Target, a DUF3579 domain-containing protein: MNPKYHGKAIVSGYINGRKFRPSNWAERVAESAGIFHADTKIFEYSPYLDPINHPQYGNGLVVDFDALDRDQPGVRDYLIWFIETNNLEVISLDEHDDAPTHEPV

Starting design, a 92-residue minibinder: MTEKEREKKRKRMKEIANNWLKQDKPFIELKIAGKLSKKEKEIMKILQRFIRFFFDTALDNAEDEEEREWILEFAKEHIKKAGSTEEEVYNQ

This is the structural model for those sequences.
């Protein structure tokens, strides 16, 4: 089982000890996850993606992967592609996640 | 990069891009028809920034020249399908 793409998690703003660029990457990802409603002409940002400035993980992204799988599976696919393409670290926030929580070198 | 790896990465990018075209289709149709309201034009700018970010991300991680050239050509095709121009996407 890939333990990083379930539940709530933080996608780290660091790769190998360096800040991932651009510094607003998390906002850009969250913006691209927006839902637009053609019938009412309203654009909504996803409630399941939250750009944060974390003391340990820097400019990161809080994600609810289970909610994305349920309500926005296309966004989930994009986010996982983004994470894997950039080799970003995912830190699970679930109680059962014992994955290593070491900082990138 | 092996041909199998190229096919897998290209298929994944196509699926992501196609999902967005399906999601945005009514909005794209309004843009092509010249019928976007002021608010809808601002939303279109957001969608265009997303298109740019998606392809910039892919290009930044392209493993060789063949992948870079494929991504650039795919981006041209996608931008056109999204009812946009390269100038609109890249000159924001």
């Amino acid at each position: 089982m890939n333990p990083k793409y379930h539940g709530k998690a933080i996608v780290s703003g660091y790769i190998n000890g360096r800040k991932f660029r651009p510094s607003n990457w998390a906002e850009r990802v969250a913006e691209s996850a927006g839902i637009f409603h053609a019938d009412t002409k309203i654009f909504e940002y996803s409630p399941y993606l939250d750009p944060i400035n974390h003391p340990q993980y820097g400019n990161g992204l809080v994600v609810d992967f289970d909610a994305l799988d349920r309500d926005q599976p296309g966004v989930r696919d994009y986010l996982i592609w983004f994470i894997e393409t950039n080799n970003l670290e995912v830190i699970s926030l679930d109680e059962h996640d014992d994955a290593p929580t070491h900082e990138p070198v | 990069m092996t041909e199998k790896e190229r096919e897998k990465k290209r298929k994944r990018m196509k699926e992501i891009a196609n999902n967005w075209l399906k999601q945005d289709k009514p909005f794209i149709e309004l843009k092509i028809a010249g019928k976007l309201s002021k608010k809808e034009k601002e939303i279109m700018k957001i969608l265009q920034r997303f298109i740019r970010f998606f392809f910039d991300t892919a290009l930044d991680n392209a493993e060789d020249e063949e992948e870079r050239e494929w991504i650039l050509e795919f981006a041209k095709e996608h931008i056109k399908k999204a009812g946009s121009t390269e100038e609109e996407v890249y000159n924001q």

The site centred on a target helix carrying Tyr78, Trp81 and Phe82. Beside it lay a second helix, with Arg28, Glu31 and Ser32, and strands presenting Phe36, Lys41 and Phe43. The binder covered this surface with its helices 1 and 2. All structures and binding effects here came from computation, not measurement. Each variant was built on and compared with the reference, the best design so far, initially the starting design.

The first variant changed binder Phe27 to Val in helix 1 and Ile46 to Phe in helix 2. Per the model, the pair probably impaired recognition of the target severely. Phe27 had rested on target Phe36, and Ile46 on target Phe43. The variant could not be placed reliably, so the effects of shrinking one side chain and enlarging the other remained unresolved.

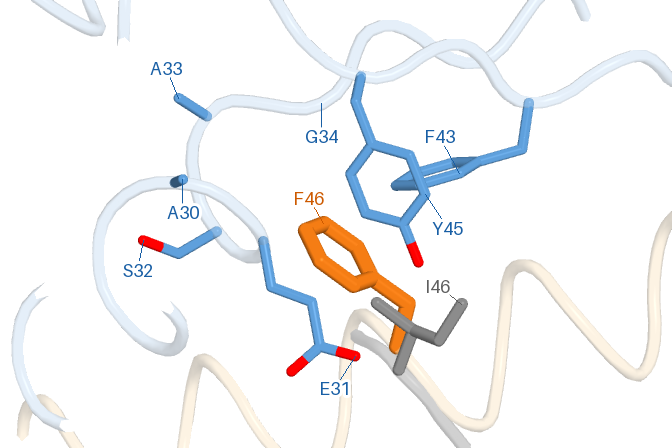
Ile46 to Phe, overlaid on the reference pose, with the old side chain gray, the new one orange, and target residues including Glu31, Ser32 and Phe43 blue. These views use one predicted model apiece and draw its polar contacts as dashes; the text goes by what most predictions agree on, which may be fewer bonds.

With Phe54 to Ile in binder helix 2, predicted binding was far weaker than for the reference. Phe54 had lain against target Tyr78 and Trp81. No dependable pose emerged, but a short, branched side chain plausibly could not replace a ring against these two aromatics.

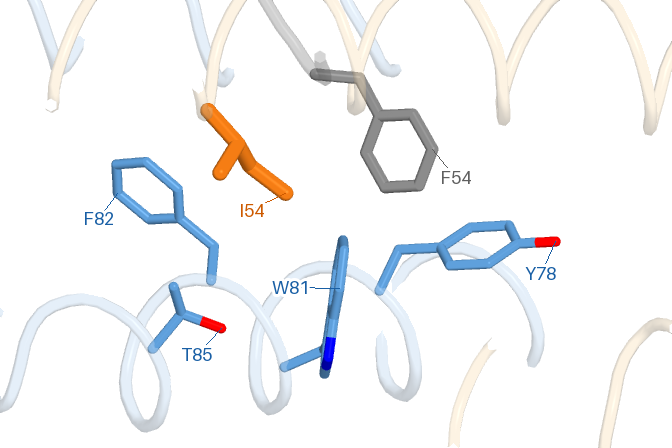
Phe54 to Ile, with target Tyr78, Trp81, Phe82 and Thr85.

Carrying Ile16 to Tyr in binder helix 1, the modelled complex appeared far less stable than the reference. Ile16 had also touched target Tyr78 and Trp81. The larger, rigid tyrosine may not have fitted there, although the variant's placement was too uncertain to show this.

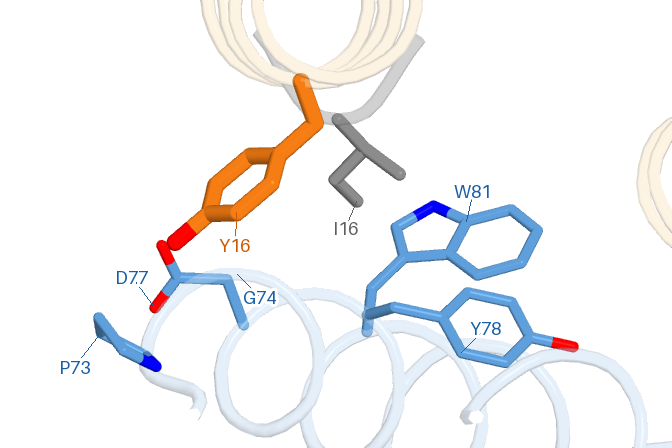
Ile16 to Tyr, overlaid on the reference pose, near target Asp77, Tyr78 and Trp81.

Binder Leu30 to Ser together with Phe54 to Ile probably impaired recognition severely, per the model. Leu30, in helix 1, had only grazed target Lys41, and the variant had no trustworthy pose. Since Ile54 alone had already caused a large loss, the result said little about the serine.

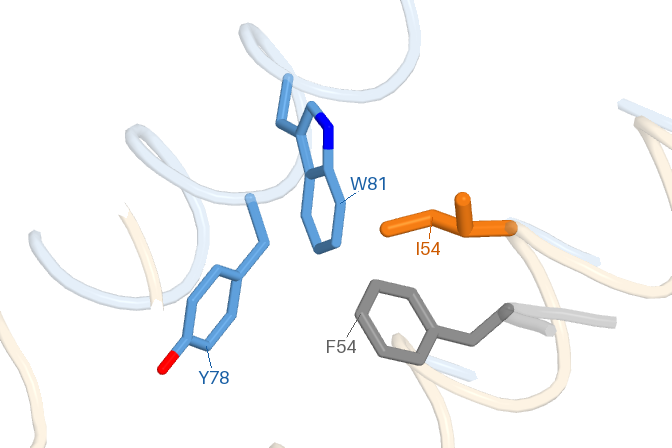
Phe54 to Ile in the double variant, with target Tyr78 and Trp81.

With binder Ile16 changed to Met, predicted binding was about the same as for the reference. Methionine kept the contacts with target Tyr78 and Trp81, while binder Met13 and Asn61 lost their packing on target Trp81 and Thr85, respectively. The position seemed to accept an aliphatic chain more readily than a ring. Ile16 stayed.

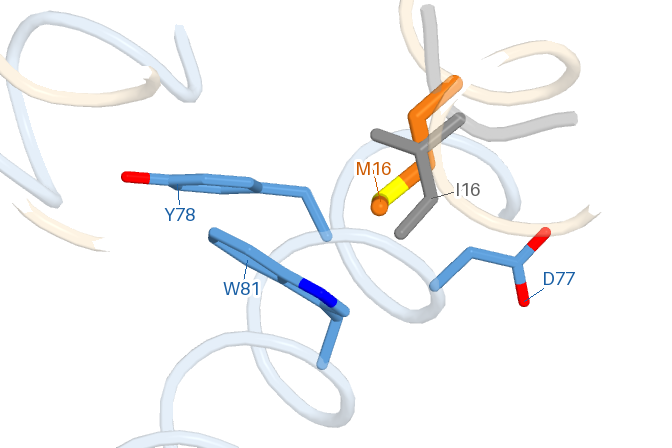
Ile16 to Met, with target Asp77, Tyr78 and Trp81.

Carrying Met13 to Trp in binder helix 1, the computed complex appeared much less stable. Met13 had been one of several side chains gathered around target Trp81. A bulky indole may have crowded that group, but there was no reliable pose to inspect.

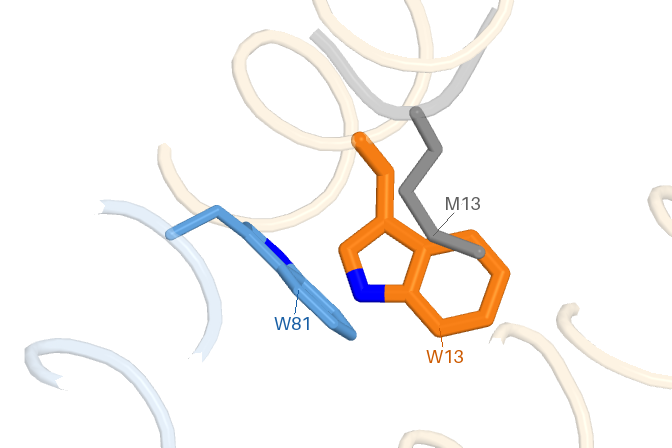
Met13 to Trp beside target Trp81.

Per the model, Ile43 to Asn with Arg49 to Gly, both in binder helix 2, probably impaired recognition. Ile43 had covered target Phe43, and Arg49 had formed a salt bridge with target Glu31. The binder shifted: Asn43 just brushed target Arg21, and the Gly49 backbone hydrogen-bonded to target Tyr78. Binder Pro26 and Phe27 also came away from target Ala38 and Phe36. Either mutation could have loosened the original placement.

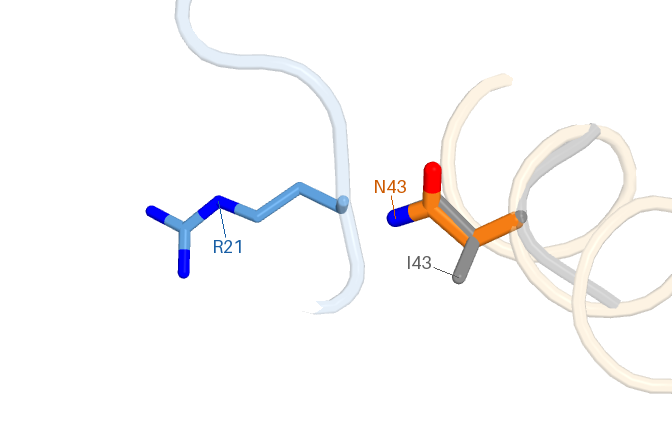
Ile43 to Asn near target Arg21, with the reference binder overlaid on the variant's pose.

With binder Phe54 changed to Leu, expected binding was far weaker. Leucine still met target Trp81 but no longer reached Tyr78, and binder Ala58 lost its contact with Trp81. Hydrophobic character alone was apparently insufficient at position 54.

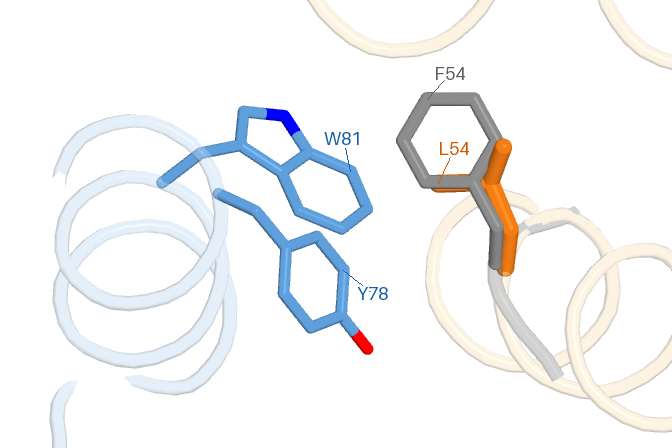
Phe54 to Leu, with target Tyr78 and Trp81.

Carrying binder Phe54 to Trp, the modelled complex appeared far less stable than the reference. Tryptophan touched both target Tyr78 and Trp81, as phenylalanine had, though binder Met13 lost contact with Trp81. The contacts hardly explained so large a drop; the double ring may have been too big for its surroundings.

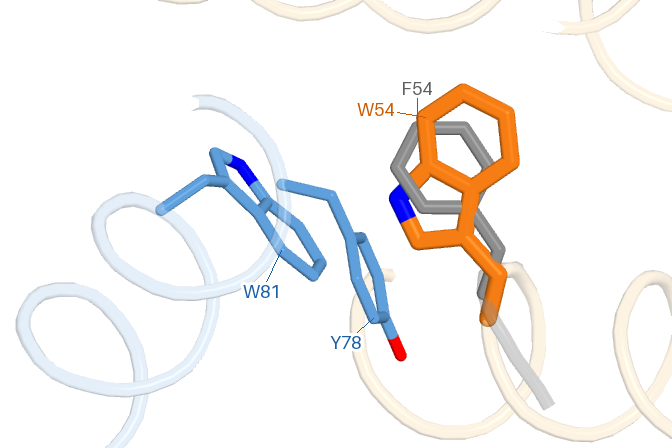
Phe54 to Trp, with target Tyr78 and Trp81.

Per the model, Phe27 to Leu in binder helix 1 probably enhanced recognition of the target. Both side chains sat against target Phe36, so the contacts gave no clear reason, though leucine may have fitted that ring more comfortably. This variant replaced the starting design as the reference.

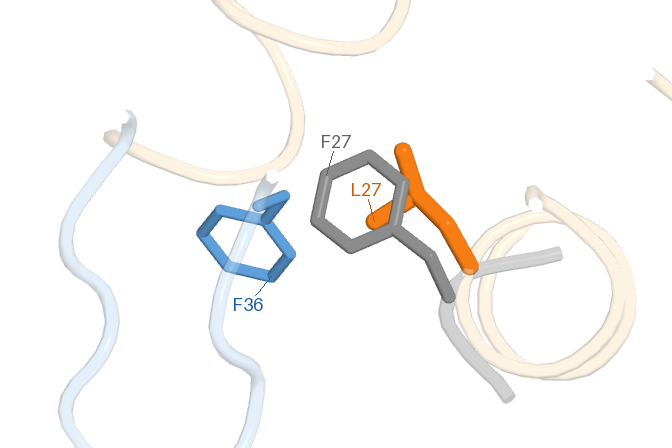
Phe27 to Leu beside target Phe36.

With binder Leu27 to Glu and Phe53 to Tyr in place, predicted binding was far weaker than for the new reference. Leu27 had contacted target Phe36, while Phe53, in helix 2, had lain among target Pro22, Trp25, Arg28 and Phe82. The variant found no convincing placement. A carboxylate would be a poor partner for Phe36, but this pair did not isolate its effect.

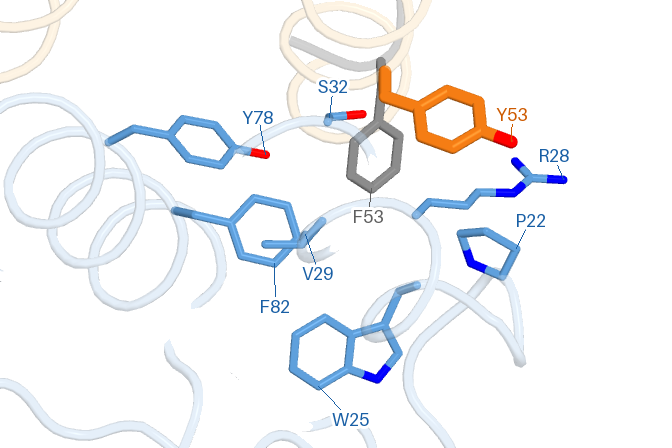
Phe53 to Tyr, with target residues including Pro22, Trp25, Arg28 and Phe82.

Carrying Phe50 to Trp in binder helix 2, the computed complex appeared about as stable as the reference. Phenylalanine had touched target Ser32 and Tyr78, whereas tryptophan kept only Ser32. This suggested that position 50 did not need to reach Tyr78. The mutation was not kept.

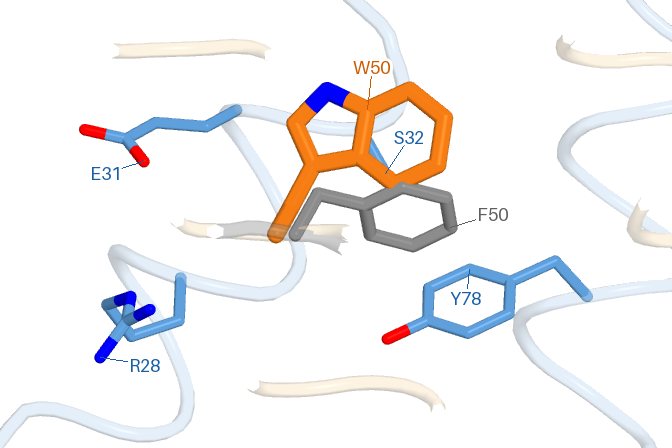
Phe50 to Trp, with target Arg28, Glu31, Ser32 and Tyr78.

Binder Arg12 to Met with Phe53 to Tyr probably left recognition intact, per the model. In helix 1, Met12 stayed against target Trp81 but gave up arginine's salt bridge to Glu84. Tyr53 retained only target Arg28 among its former partners, and binder Ile16 lost a contact with target Asp77. The tolerance of Tyr53 here pointed to Glu27 as the likelier cause of the earlier loss. The reference was unchanged.

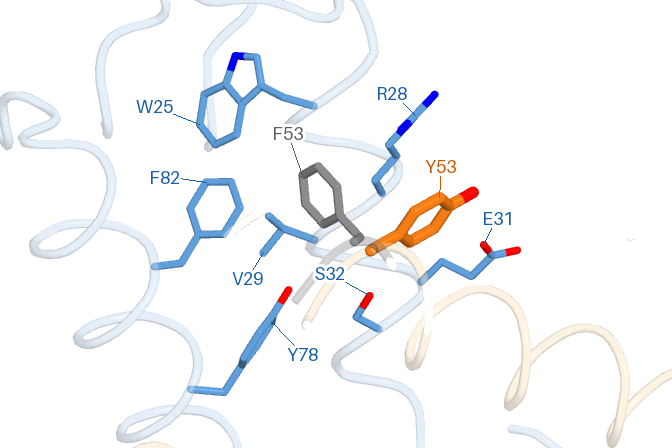
Phe53 to Tyr, with target residues including Trp25, Arg28, Val29 and Phe82.

With binder Glu15 to Lys and Phe54 to Tyr in place, predicted binding was stronger than for the reference. Glu15, in helix 1, had made no lasting target contact, whereas Lys15 formed a salt bridge with target Asp77. Tyr54 preserved the packing of a single ring against target Tyr78 and Trp81. The new charge pair offered a plausible explanation, but neither mutation was tested alone. Both entered the reference.

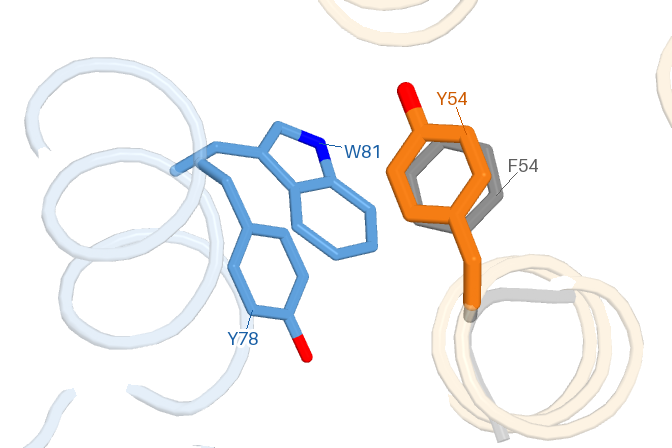
Phe54 to Tyr, with target Tyr78 and Trp81.

Carrying binder Phe50 to Arg, the modelled complex appeared more stable than that reference. Arginine lay against target Ser32, as phenylalanine had, and added a hydrogen bond to its backbone. Binder Gln23 and Phe53 also gained contacts with target Ile35 and Val29, respectively. A long, flexible donor seemed to suit this polar spot better than either aromatic side chain. Arg50 was carried forward.

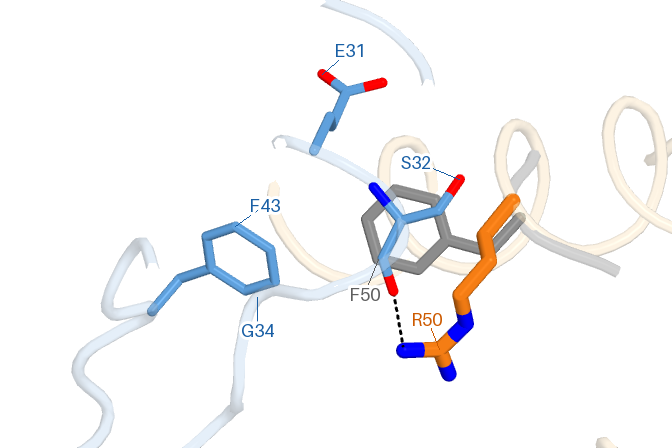
Phe50 to Arg, with target Glu31, Ser32, Gly34 and Phe43.

Per the model, Thr57 to Ile in binder helix 2 probably left recognition intact. Either residue sat against target Trp81 and Phe82. Binder Phe53 picked up target Pro22, while binder Ala58 lost Trp81. The threonine hydroxyl seemed dispensable, but extra hydrophobic bulk brought no evident benefit, and Thr57 stayed.

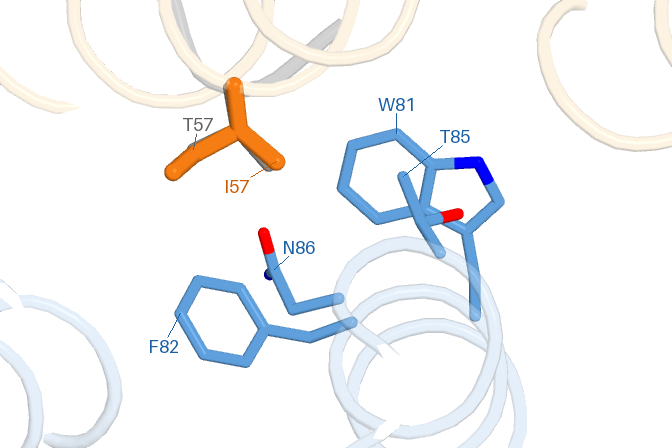
Thr57 to Ile, with target Trp81, Phe82, Thr85 and Asn86.

With Trp20 to Ser in binder helix 1, computed binding was about the same. Tryptophan had leaned on target Tyr78, and serine made no consistent target contact. Binder Arg50 gained a hydrogen bond to the backbone of target Gly34. That bond may have compensated, or the large ring may have contributed little. The reference kept Trp20.

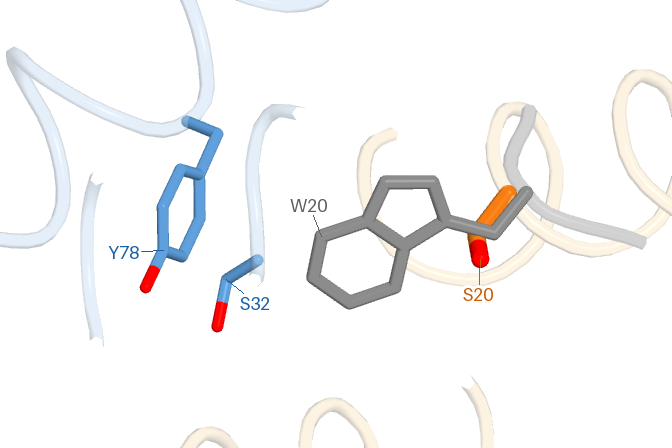
Trp20 to Ser, with target Ser32 and Tyr78.

Carrying binder Arg49 to Glu and Tyr54 to Ala, the modelled complex appeared less stable than the reference. Glu49 put a negative charge beside target Glu31, where there had been a salt bridge. Ala54 touched target Trp81 but not Tyr78. Binder Met13 also lost Trp81, although binder Phe53 gained target Pro22 and Trp25. Repulsion and lost ring packing could both have contributed, and neither mutation was kept.

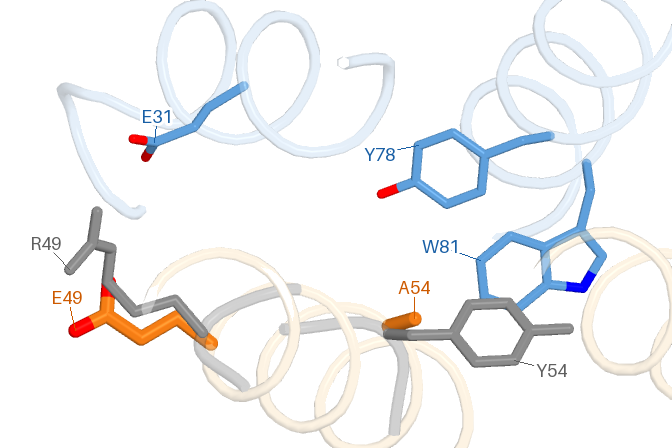
Tyr54 to Ala and Arg49 to Glu, with target Glu31, Tyr78 and Trp81.

The best design overall carried Glu15 to Lys, Phe27 to Leu, Phe50 to Arg and Phe54 to Tyr. Its interface was confidently modelled, and its predicted binding was far better than that of the starting design.

Final design: MTEKEREKKRKRMKKIANNWLKQDKPLIELKIAGKLSKKEKEIMKILQRRIRFYFDTALDNAEDEEEREWILEFAKEHIKKAGSTEEEVYNQ

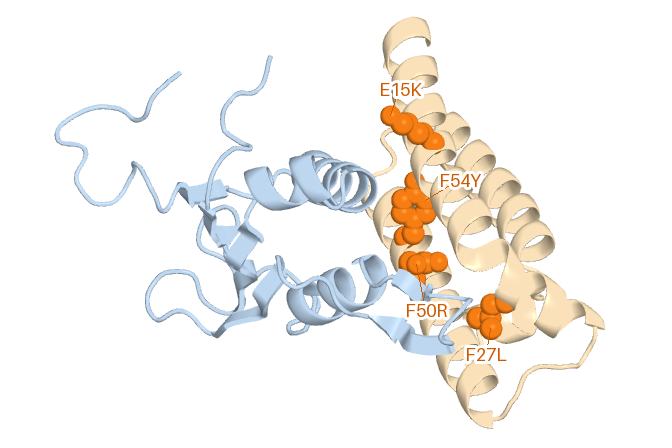
The whole final complex, with the target pale blue, the binder pale orange, and side chains that differ from the start as orange spheres.

The predictions favored a closely fitted hydrophobic cluster around target Tyr78 and Trp81. Its best-supported requirement was a single aromatic ring, Phe or Tyr, at binder position 54. Around that ring, the binder did well with Met at 13, Ile or Met at 16, and Thr or Ile at 57. On the strand side, Leu was the preferred residue at binder 27 against target Phe36, while isoleucines at 43 and 46, never varied alone, covered target Phe43. Among polar contacts, the predictions favored binder Arg50 bonding to the target backbone at Ser32. On evidence from paired mutations only, they also favored positive charges at binder 15 and 49, opposite target Asp77 and Glu31. Binder positions 12, 20 and 53 tolerated some change.

The predictions argued against oversized rings in the cluster (Trp at binder 13 or 54, Tyr at 16) and against aliphatic replacements at 54. Less directly, they argued against polar side chains facing the target's strand phenylalanines and against an acidic residue facing target Glu31.